Binder design against the archaeal repressor ArsR

How can a protein cover a greasy surface without stranding the polar groups beside it? That is the problem at this site on ArsR, an archaeal DNA-binding transcriptional repressor, where helices bearing hydrophobic and charged side chains adjoin a largely polar loop. The binder is a 94-residue helical minibinder. Every structure and binding effect described here is predicted by computation, not measured.

Target sequence: MNKISNKKNSKKKVPNNIHSPHKCLEVLGNEVRISIIQLLMKEELTVLEICKKLNKEQSLISHSLKQLRECSFVDYKKQGKQNVYYLKSKIFHDKNKTLIEMFIEHSNKYCKNKK

Starting binder: SDEEEELAERKMRLLMKHLAKLDAIDRAVMERQRAARERASEEDLAALEEAQDEELVELKIRMLKSIGRFRRYLRSFPGGDAEEEAEEAEEEVQ

Each mutant is built on and compared with the reference, the best design up to that point. Residues belong to the binder unless identified as the target's.

Mutant 1. M63, in helix 2, rests against target L99. Would the binder bind better or worse after M63I? Prediction: neither, it should be similar. Isoleucine keeps that contact, so either hydrophobic shape seems acceptable, although a few contacts elsewhere lapse. The starting design remains the reference.

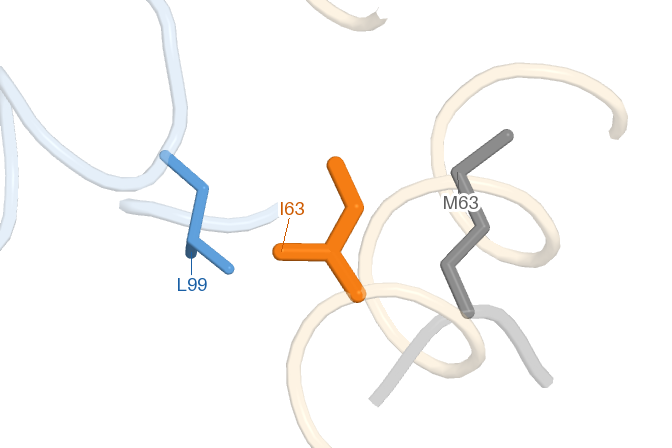
M63I beside target L99, with the old side chain gray, the new one orange and target residues blue. These views use one predicted model apiece and draw its polar contacts as dashes; some don't hold up in repeat predictions, and the text doesn't count them.

Mutant 2. E5 and L22, in helix 1, have no lasting contact with the target. How would you characterise the impact of E5L+L22M on the bound state? Prediction: it is essentially unaltered. Neither replacement engages the target, which probably explains the indifference. The changes are not kept.

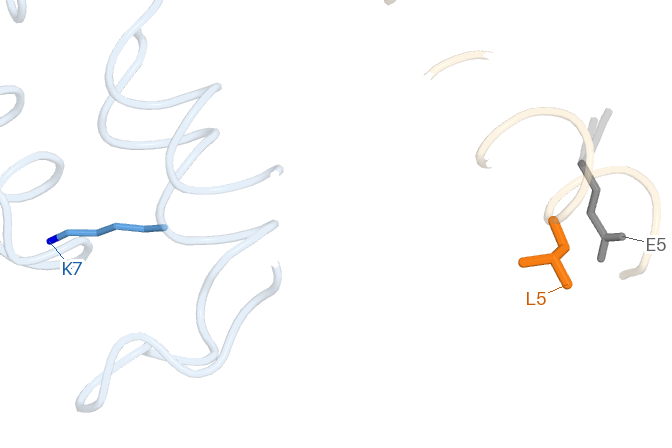
E5L with target K7.

Mutant 3. In helix 1, M16 has no regular partner, while M30 lies along target loop residues N96, K97 and T98. Does the M16Q+M30I variant bind more tightly than the reference? Prediction: yes, more tightly. Q16 brushes target I18 and H19, I30 keeps the loop contacts, and R71 gains target L25. The stiffer isoleucine may suit the loop, but its share cannot be separated from glutamine's. This becomes the reference.

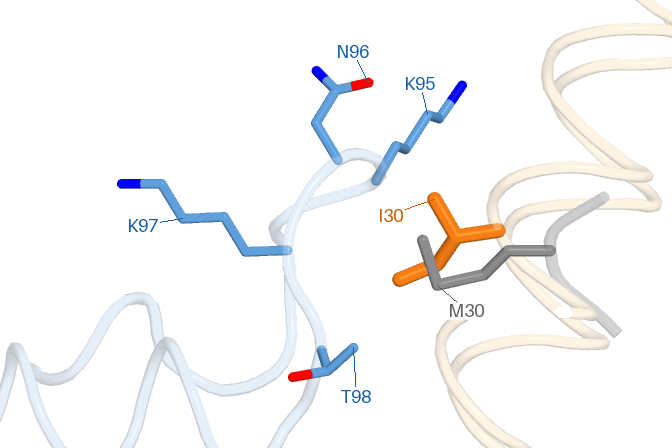
M30I against target K95, N96, K97 and T98.

Mutant 4. L19 touches target I100, and A20 has no partner. D26 meets target T98 and hydrogen-bonds to the target's L99 backbone, while R37 grazes target K95 and N96. Is binding worse or better with L19Y+A20G+D26S+R37M? Prediction: much worse. Y19 adds target L25, but S26 loses the hydrogen bond and M37 leaves the loop. Glycine may also loosen helix 1, though no single cause is isolated. The mutant is dropped.

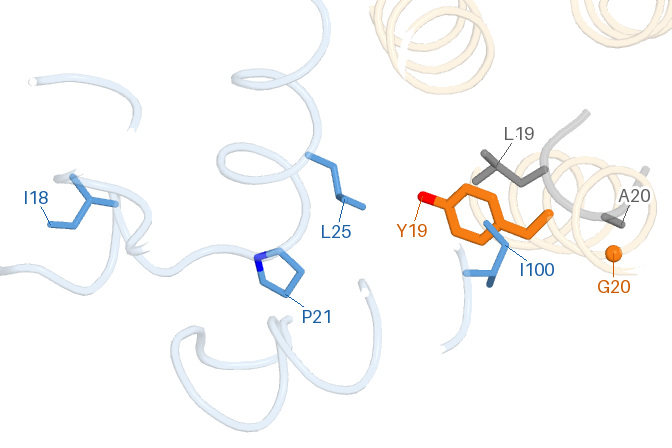
L19Y+A20G with target I18, P21, L25 and I100.

Mutant 5. L19 contacts target I100, K60 lies against target L99, and L64 sits among target L28, I34, F92 and L99. Does L19S+K60F+L64I push the affinity up or down? Prediction: sharply down. The binder moves, and S19 only skims target I100. F60 reaches target F92, L99 and F103, while I64 trades target F92 and L99 for F103. The ring may disturb the fit while serine gives up hydrophobic cover. The reference stands.

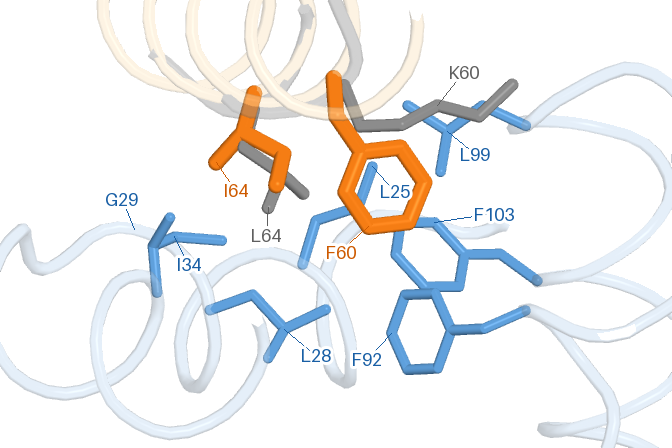
L64I+K60F, with the old binder laid onto the new pose, among target L25, L28, G29, I34, F92, L99 and F103.

Mutant 6. D26 engages target T98 and the L99 backbone, and K60 touches target L99. R71, in helix 2, contacts target H22, L25 and E26, hydrogen-bonding to the histidine's backbone. What's the likely effect of D26I+K60F+R71K? Prediction: a large loss in binding. No reliable bound arrangement emerges, so contacts cannot explain the result. K60F recurs from mutant 5, making it a suspect without proof. Nothing is carried forward.

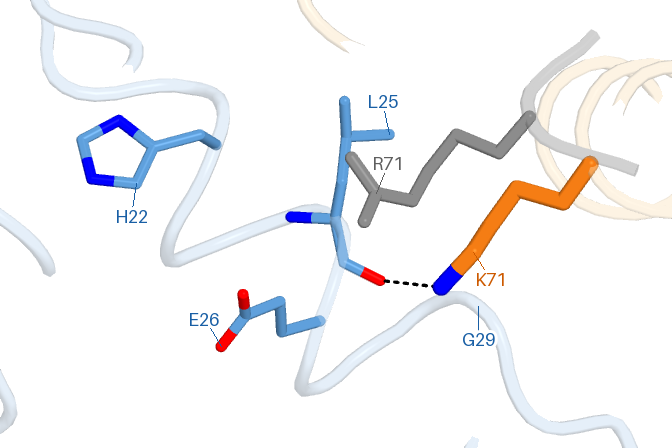
R71K with target H22, L25, E26 and G29.

Mutant 7. M12, in helix 1, leans against target S20 and H22. Would the binder bind better or worse after M12E? Prediction: better. E12 hydrogen-bonds to target H22, and L64 regains target F103. The gain belongs to this lone change, probably because a carboxylate is a better partner for the polar histidine ring than methionine is. This becomes the reference.

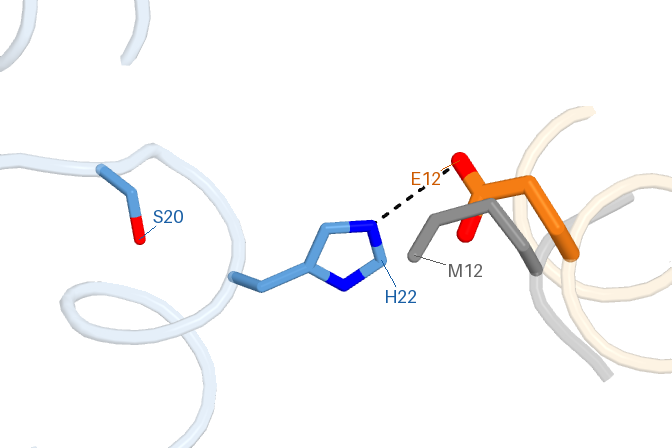
M12E beside target S20 and H22.

Mutant 8. K60 lies against target F92 and L99, and R71 against target L25. How does K60N+R71K affect the bound state? Prediction: it is destabilised. N60 keeps only target L99, and K71 moves from target L25 to E26. Long basic side chains offer hydrocarbon stems as well as charge, and both replacements may cover the hydrophobic surface less well. Neither is kept.

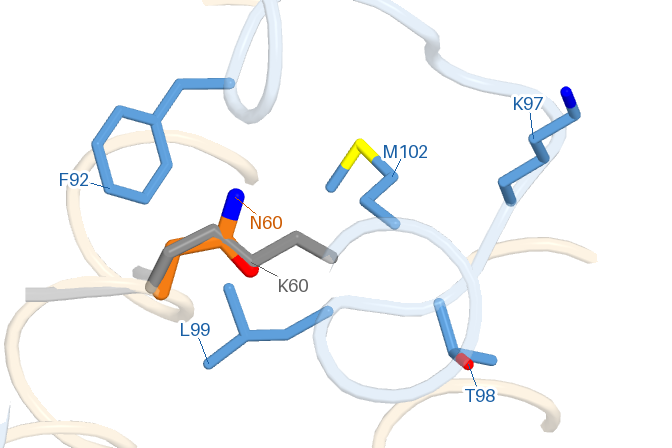
K60N with target F92, K97, T98, L99 and M102.

Mutant 9. L19 lightly touches target L25 and I100, V57 meets target M41, R71 meets target L25, and R72 hydrogen-bonds to the target's G29 backbone. Does the L19D+V57I+R71K+R72Y variant bind more tightly than the reference? Prediction: no, less tightly. I57 and K71 keep their partners, but Y72 disengages. D19 hydrogen-bonds to target H22 while E12 loses that bond, so the acids may compete. A charge beside target I100 may also be costly. The reference stays.

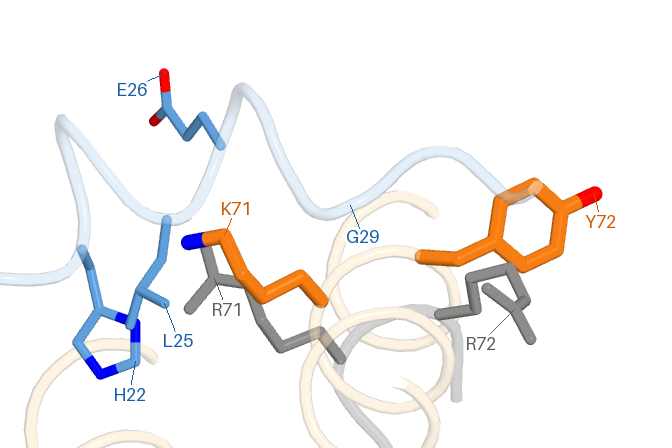
R71K+R72Y with target H22, L25, E26 and G29.

Mutant 10. L15 grazes target H22 and L25, L19 grazes target L25 and I100, and E49 just reaches target K95. R71 rests on target L25. Is binding worse or better with L15F+L19Q+E49D+R71Q? Prediction: worse. F15 meets target H22, Q19 meets target I100, and D49 makes a backbone hydrogen bond with target K95. Q71 turns to target E26, so positions 15, 19 and 71 all abandon target L25, a plausible cost. The mutant is set aside.

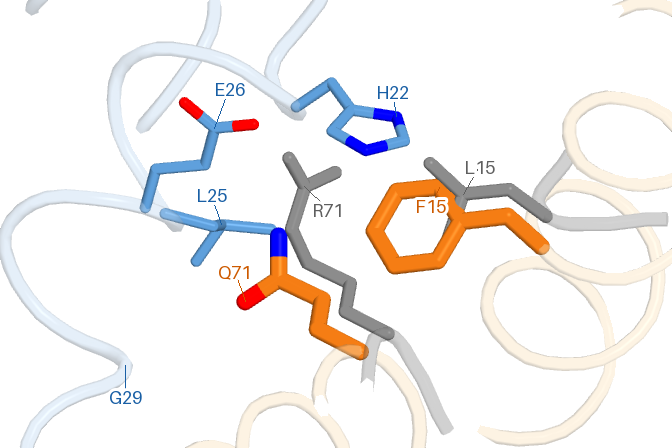
R71Q+L15F with target H22, L25, E26 and G29.

Mutant 11. D26 engages target T98 and the L99 backbone, L64 nestles among target L28, I34, F92, L99 and F103, and R71 touches target L25. Does D26G+L64A+R71L push the affinity up or down? Prediction: up. G26 scarcely reaches target T98, A64 keeps only target F92, and L71 spans target L25 and E26. Although D53 loses its salt bridge to target K95, K60 now hydrogen-bonds to the target's backbone at D94 and K97. Smaller side chains may let the loop settle around this lysine, but the credit goes to the set, which becomes the reference.

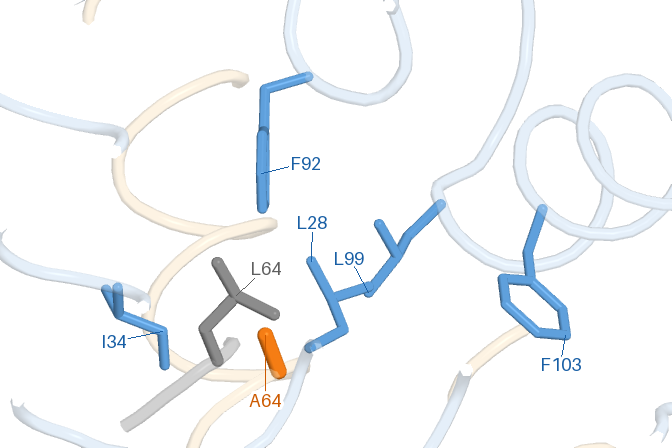
L64A among target L28, I34, F92, L99 and F103.

Mutant 12. K11, Q16 and A20, all in helix 1, have no persistent target contacts. What's the likely effect of K11L+Q16N+A20Q? Prediction: a loss in binding. The replacements make none either, yet the binder repositions and E12 loses its hydrogen bond to target H22. The effect appears indirect, perhaps because asparagine supports a helix poorly. The changes are discarded.

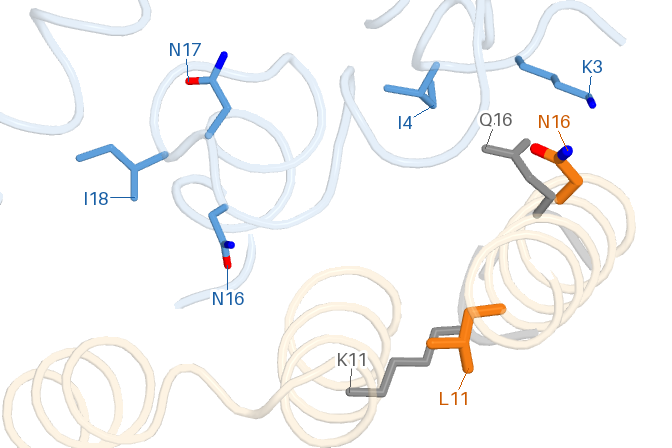
Q16N+K11L with target K3, I4, N16, N17 and I18.

Mutant 13. D23, in helix 1, hydrogen-bonds to target T98 and lies against it and target I100. Would the binder bind better or worse after D23T? Prediction: worse. T23 only brushes these residues and loses the bond, and the return of the salt bridge from D53 to target K95 does not compensate. Threonine's hydroxyl apparently cannot stand in for the carboxylate, so D23 stays.

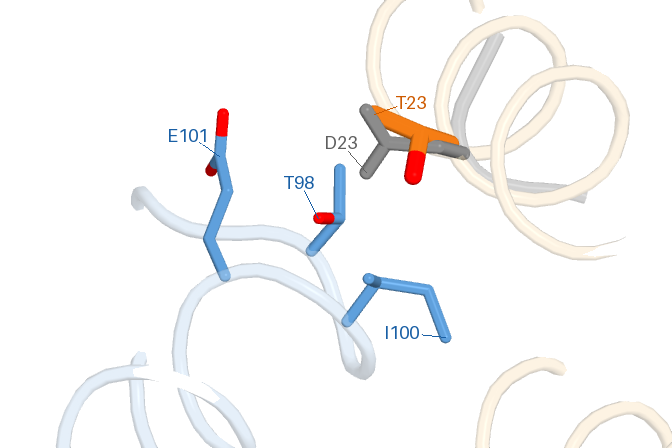
D23T with target T98, I100 and E101.

Mutant 14. R39 in helix 1 and S66 in helix 2 make no sustained contact with the target. How would you characterise the impact of R39E+S66L on the bound state? Prediction: it is about the same. Both positions remain unengaged, presumably why a charge reversal and an added hydrophobic group matter little. The reference is retained.

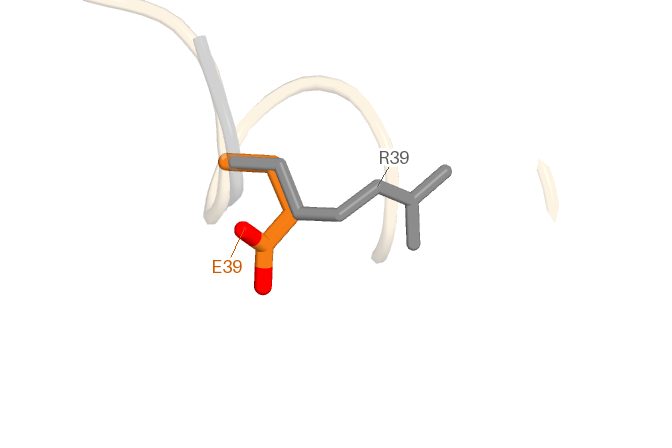
R39E, with the old binder laid onto the new pose and no target residue close enough to be drawn.

Mutant 15. Along helix 2, E49 grazes target K95, L56 rests against that lysine, M63 touches target L99, and L71 covers target L25 and E26. Does the E49N+L56I+M63H+L71F variant bind more tightly than the reference? Prediction: yes, more tightly. N49 hydrogen-bonds to target K95, which I56 still touches and R37 and Q52 now flank, despite arginine's like charge. H63 has little contact with target L99, while F71 keeps both partners. A better enclosed lysine and a broad ring over target L25 may each help. All four changes enter the reference.

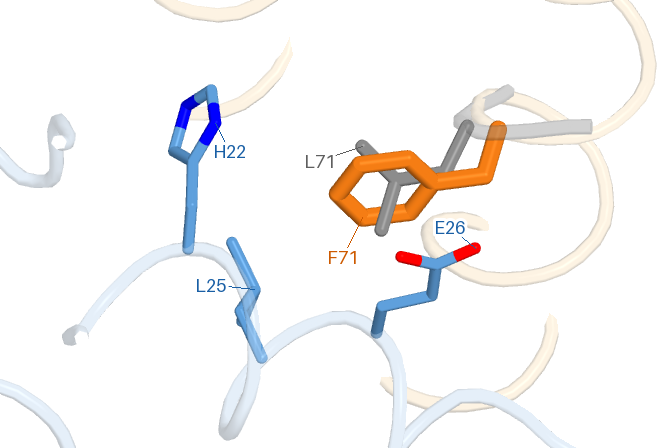
L71F with target H22, L25 and E26.

Mutant 16. L15 lightly contacts target H22, as G26 does target T98. Is binding worse or better with L15I+G26L? Prediction: worse. I15 meets target H22 more fully and L26 presses on target T98 and L99, but A64 loses target I34. Bulk at 26 may prop the partners apart, although isoleucine's role is unresolved. Neither change is adopted.

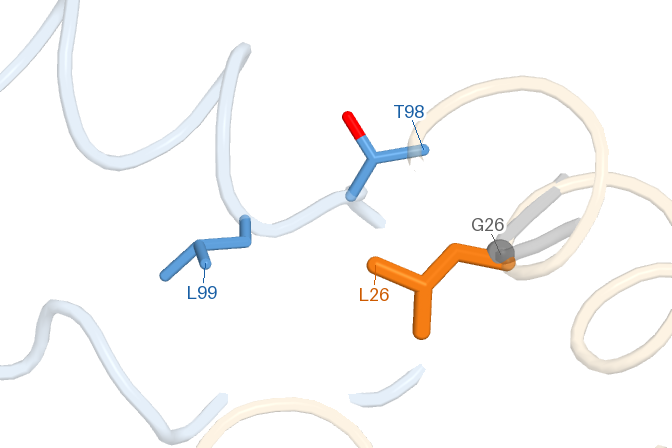
G26L beside target T98 and L99.

Mutant 17. I61, in helix 2, contacts target I34, Q38 and F92. Does I61Y push the affinity up or down? Prediction: neither direction, it seems. Y61 keeps the same partners, suggesting room for a ring but no reward for it. I61 is retained.

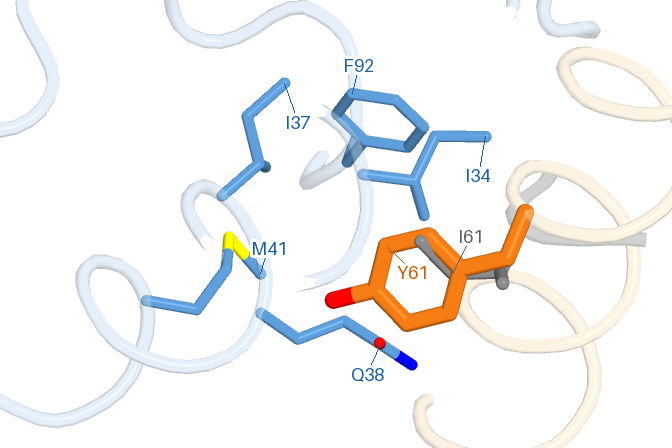
I61Y with target I34, I37, Q38, M41 and F92.

Mutant 18. I56 lies against target K95, and V57 against target M41. What's the likely effect of I56L+V57I? Prediction: no real change. Both similar side chains keep their partners. R37 and N49 lose target K95, so those contacts may be dispensable, or the lost hydrogen bond may be offset by relief from charge repulsion. The reference holds.

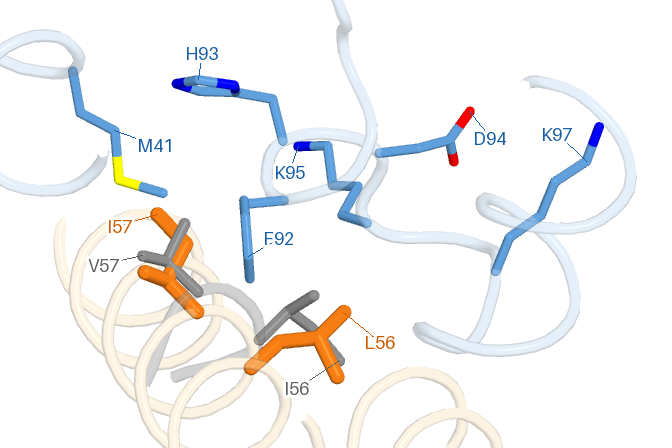
I56L+V57I with target M41, F92, H93, D94, K95 and K97.

Mutant 19. G26 just reaches target T98, while I61 meets target I34, Q38 and F92. Would the binder bind better or worse after G26W+I61L? Prediction: far worse. W26 lies against target K97 and T98, and L61 adds target I37. However, E12 and D23 lose their hydrogen bonds to target H22 and T98, and L19 loses target L25. Since position 61 tolerates tyrosine, tryptophan crowding the loop is the likelier cause. The mutant is dropped.

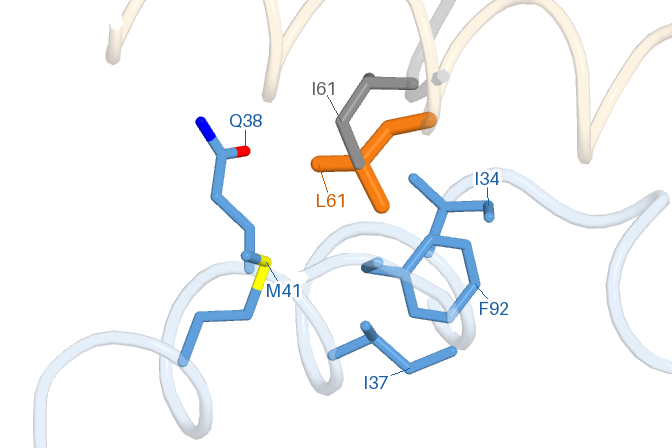
I61L with target I34, I37, Q38, M41 and F92.

The best design overall is mutant 15, which also carries the changes of mutants 3, 7 and 11. It is predicted to bind far better than the starting design, with a confidently modelled interface.

Final binder: SDEEEELAERKERLLQKHLAKLDAIGRAVIERQRAARERASEEDLAALNEAQDEEIVELKIRHAKSIGRFFRYLRSFPGGDAEEEAEEAEEEVQ

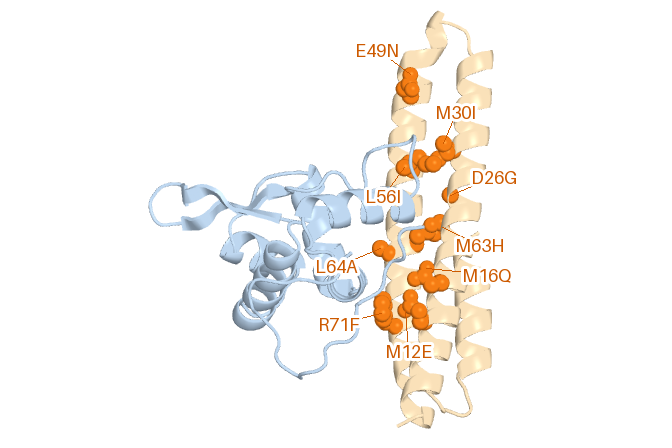
The whole final complex, with the target pale blue, the binder pale orange and side chains that differ from the start as orange spheres.

What does this target want from a binder? The predictions favor hydrophobic cover bordered by well-placed polar groups. The clearest evidence, from single changes, supports glutamate at 12 for target H22 and aspartate at 23 for target T98. They also favor a long lysine at 60, whose stem lies along target F92 and L99 while its tip bonds to the loop backbone at target I91, D94 and K97.

Hydrophobic side chains are favored at 19 (leucine, for target L25 and I100), 71 (leucine or phenylalanine, for target L25) and 30 (isoleucine, along the loop). Positions 57 and 61, facing target M41 and I34, tolerate some variation in shape. Glycine at 26 and alanine at 64 appear to leave useful room. In the final model, salt bridges from R27, D53 and R75 to target E101, K95 and E26 complete the rim.

The predictions argue against threonine at 23, bulk at 26, replacing L19 or K60, and lysine or glutamine at 71, although all but the first of these lessons come from combined changes. They also favor care in helix 1, where changes that never touch the target can still unsettle the modelled fit.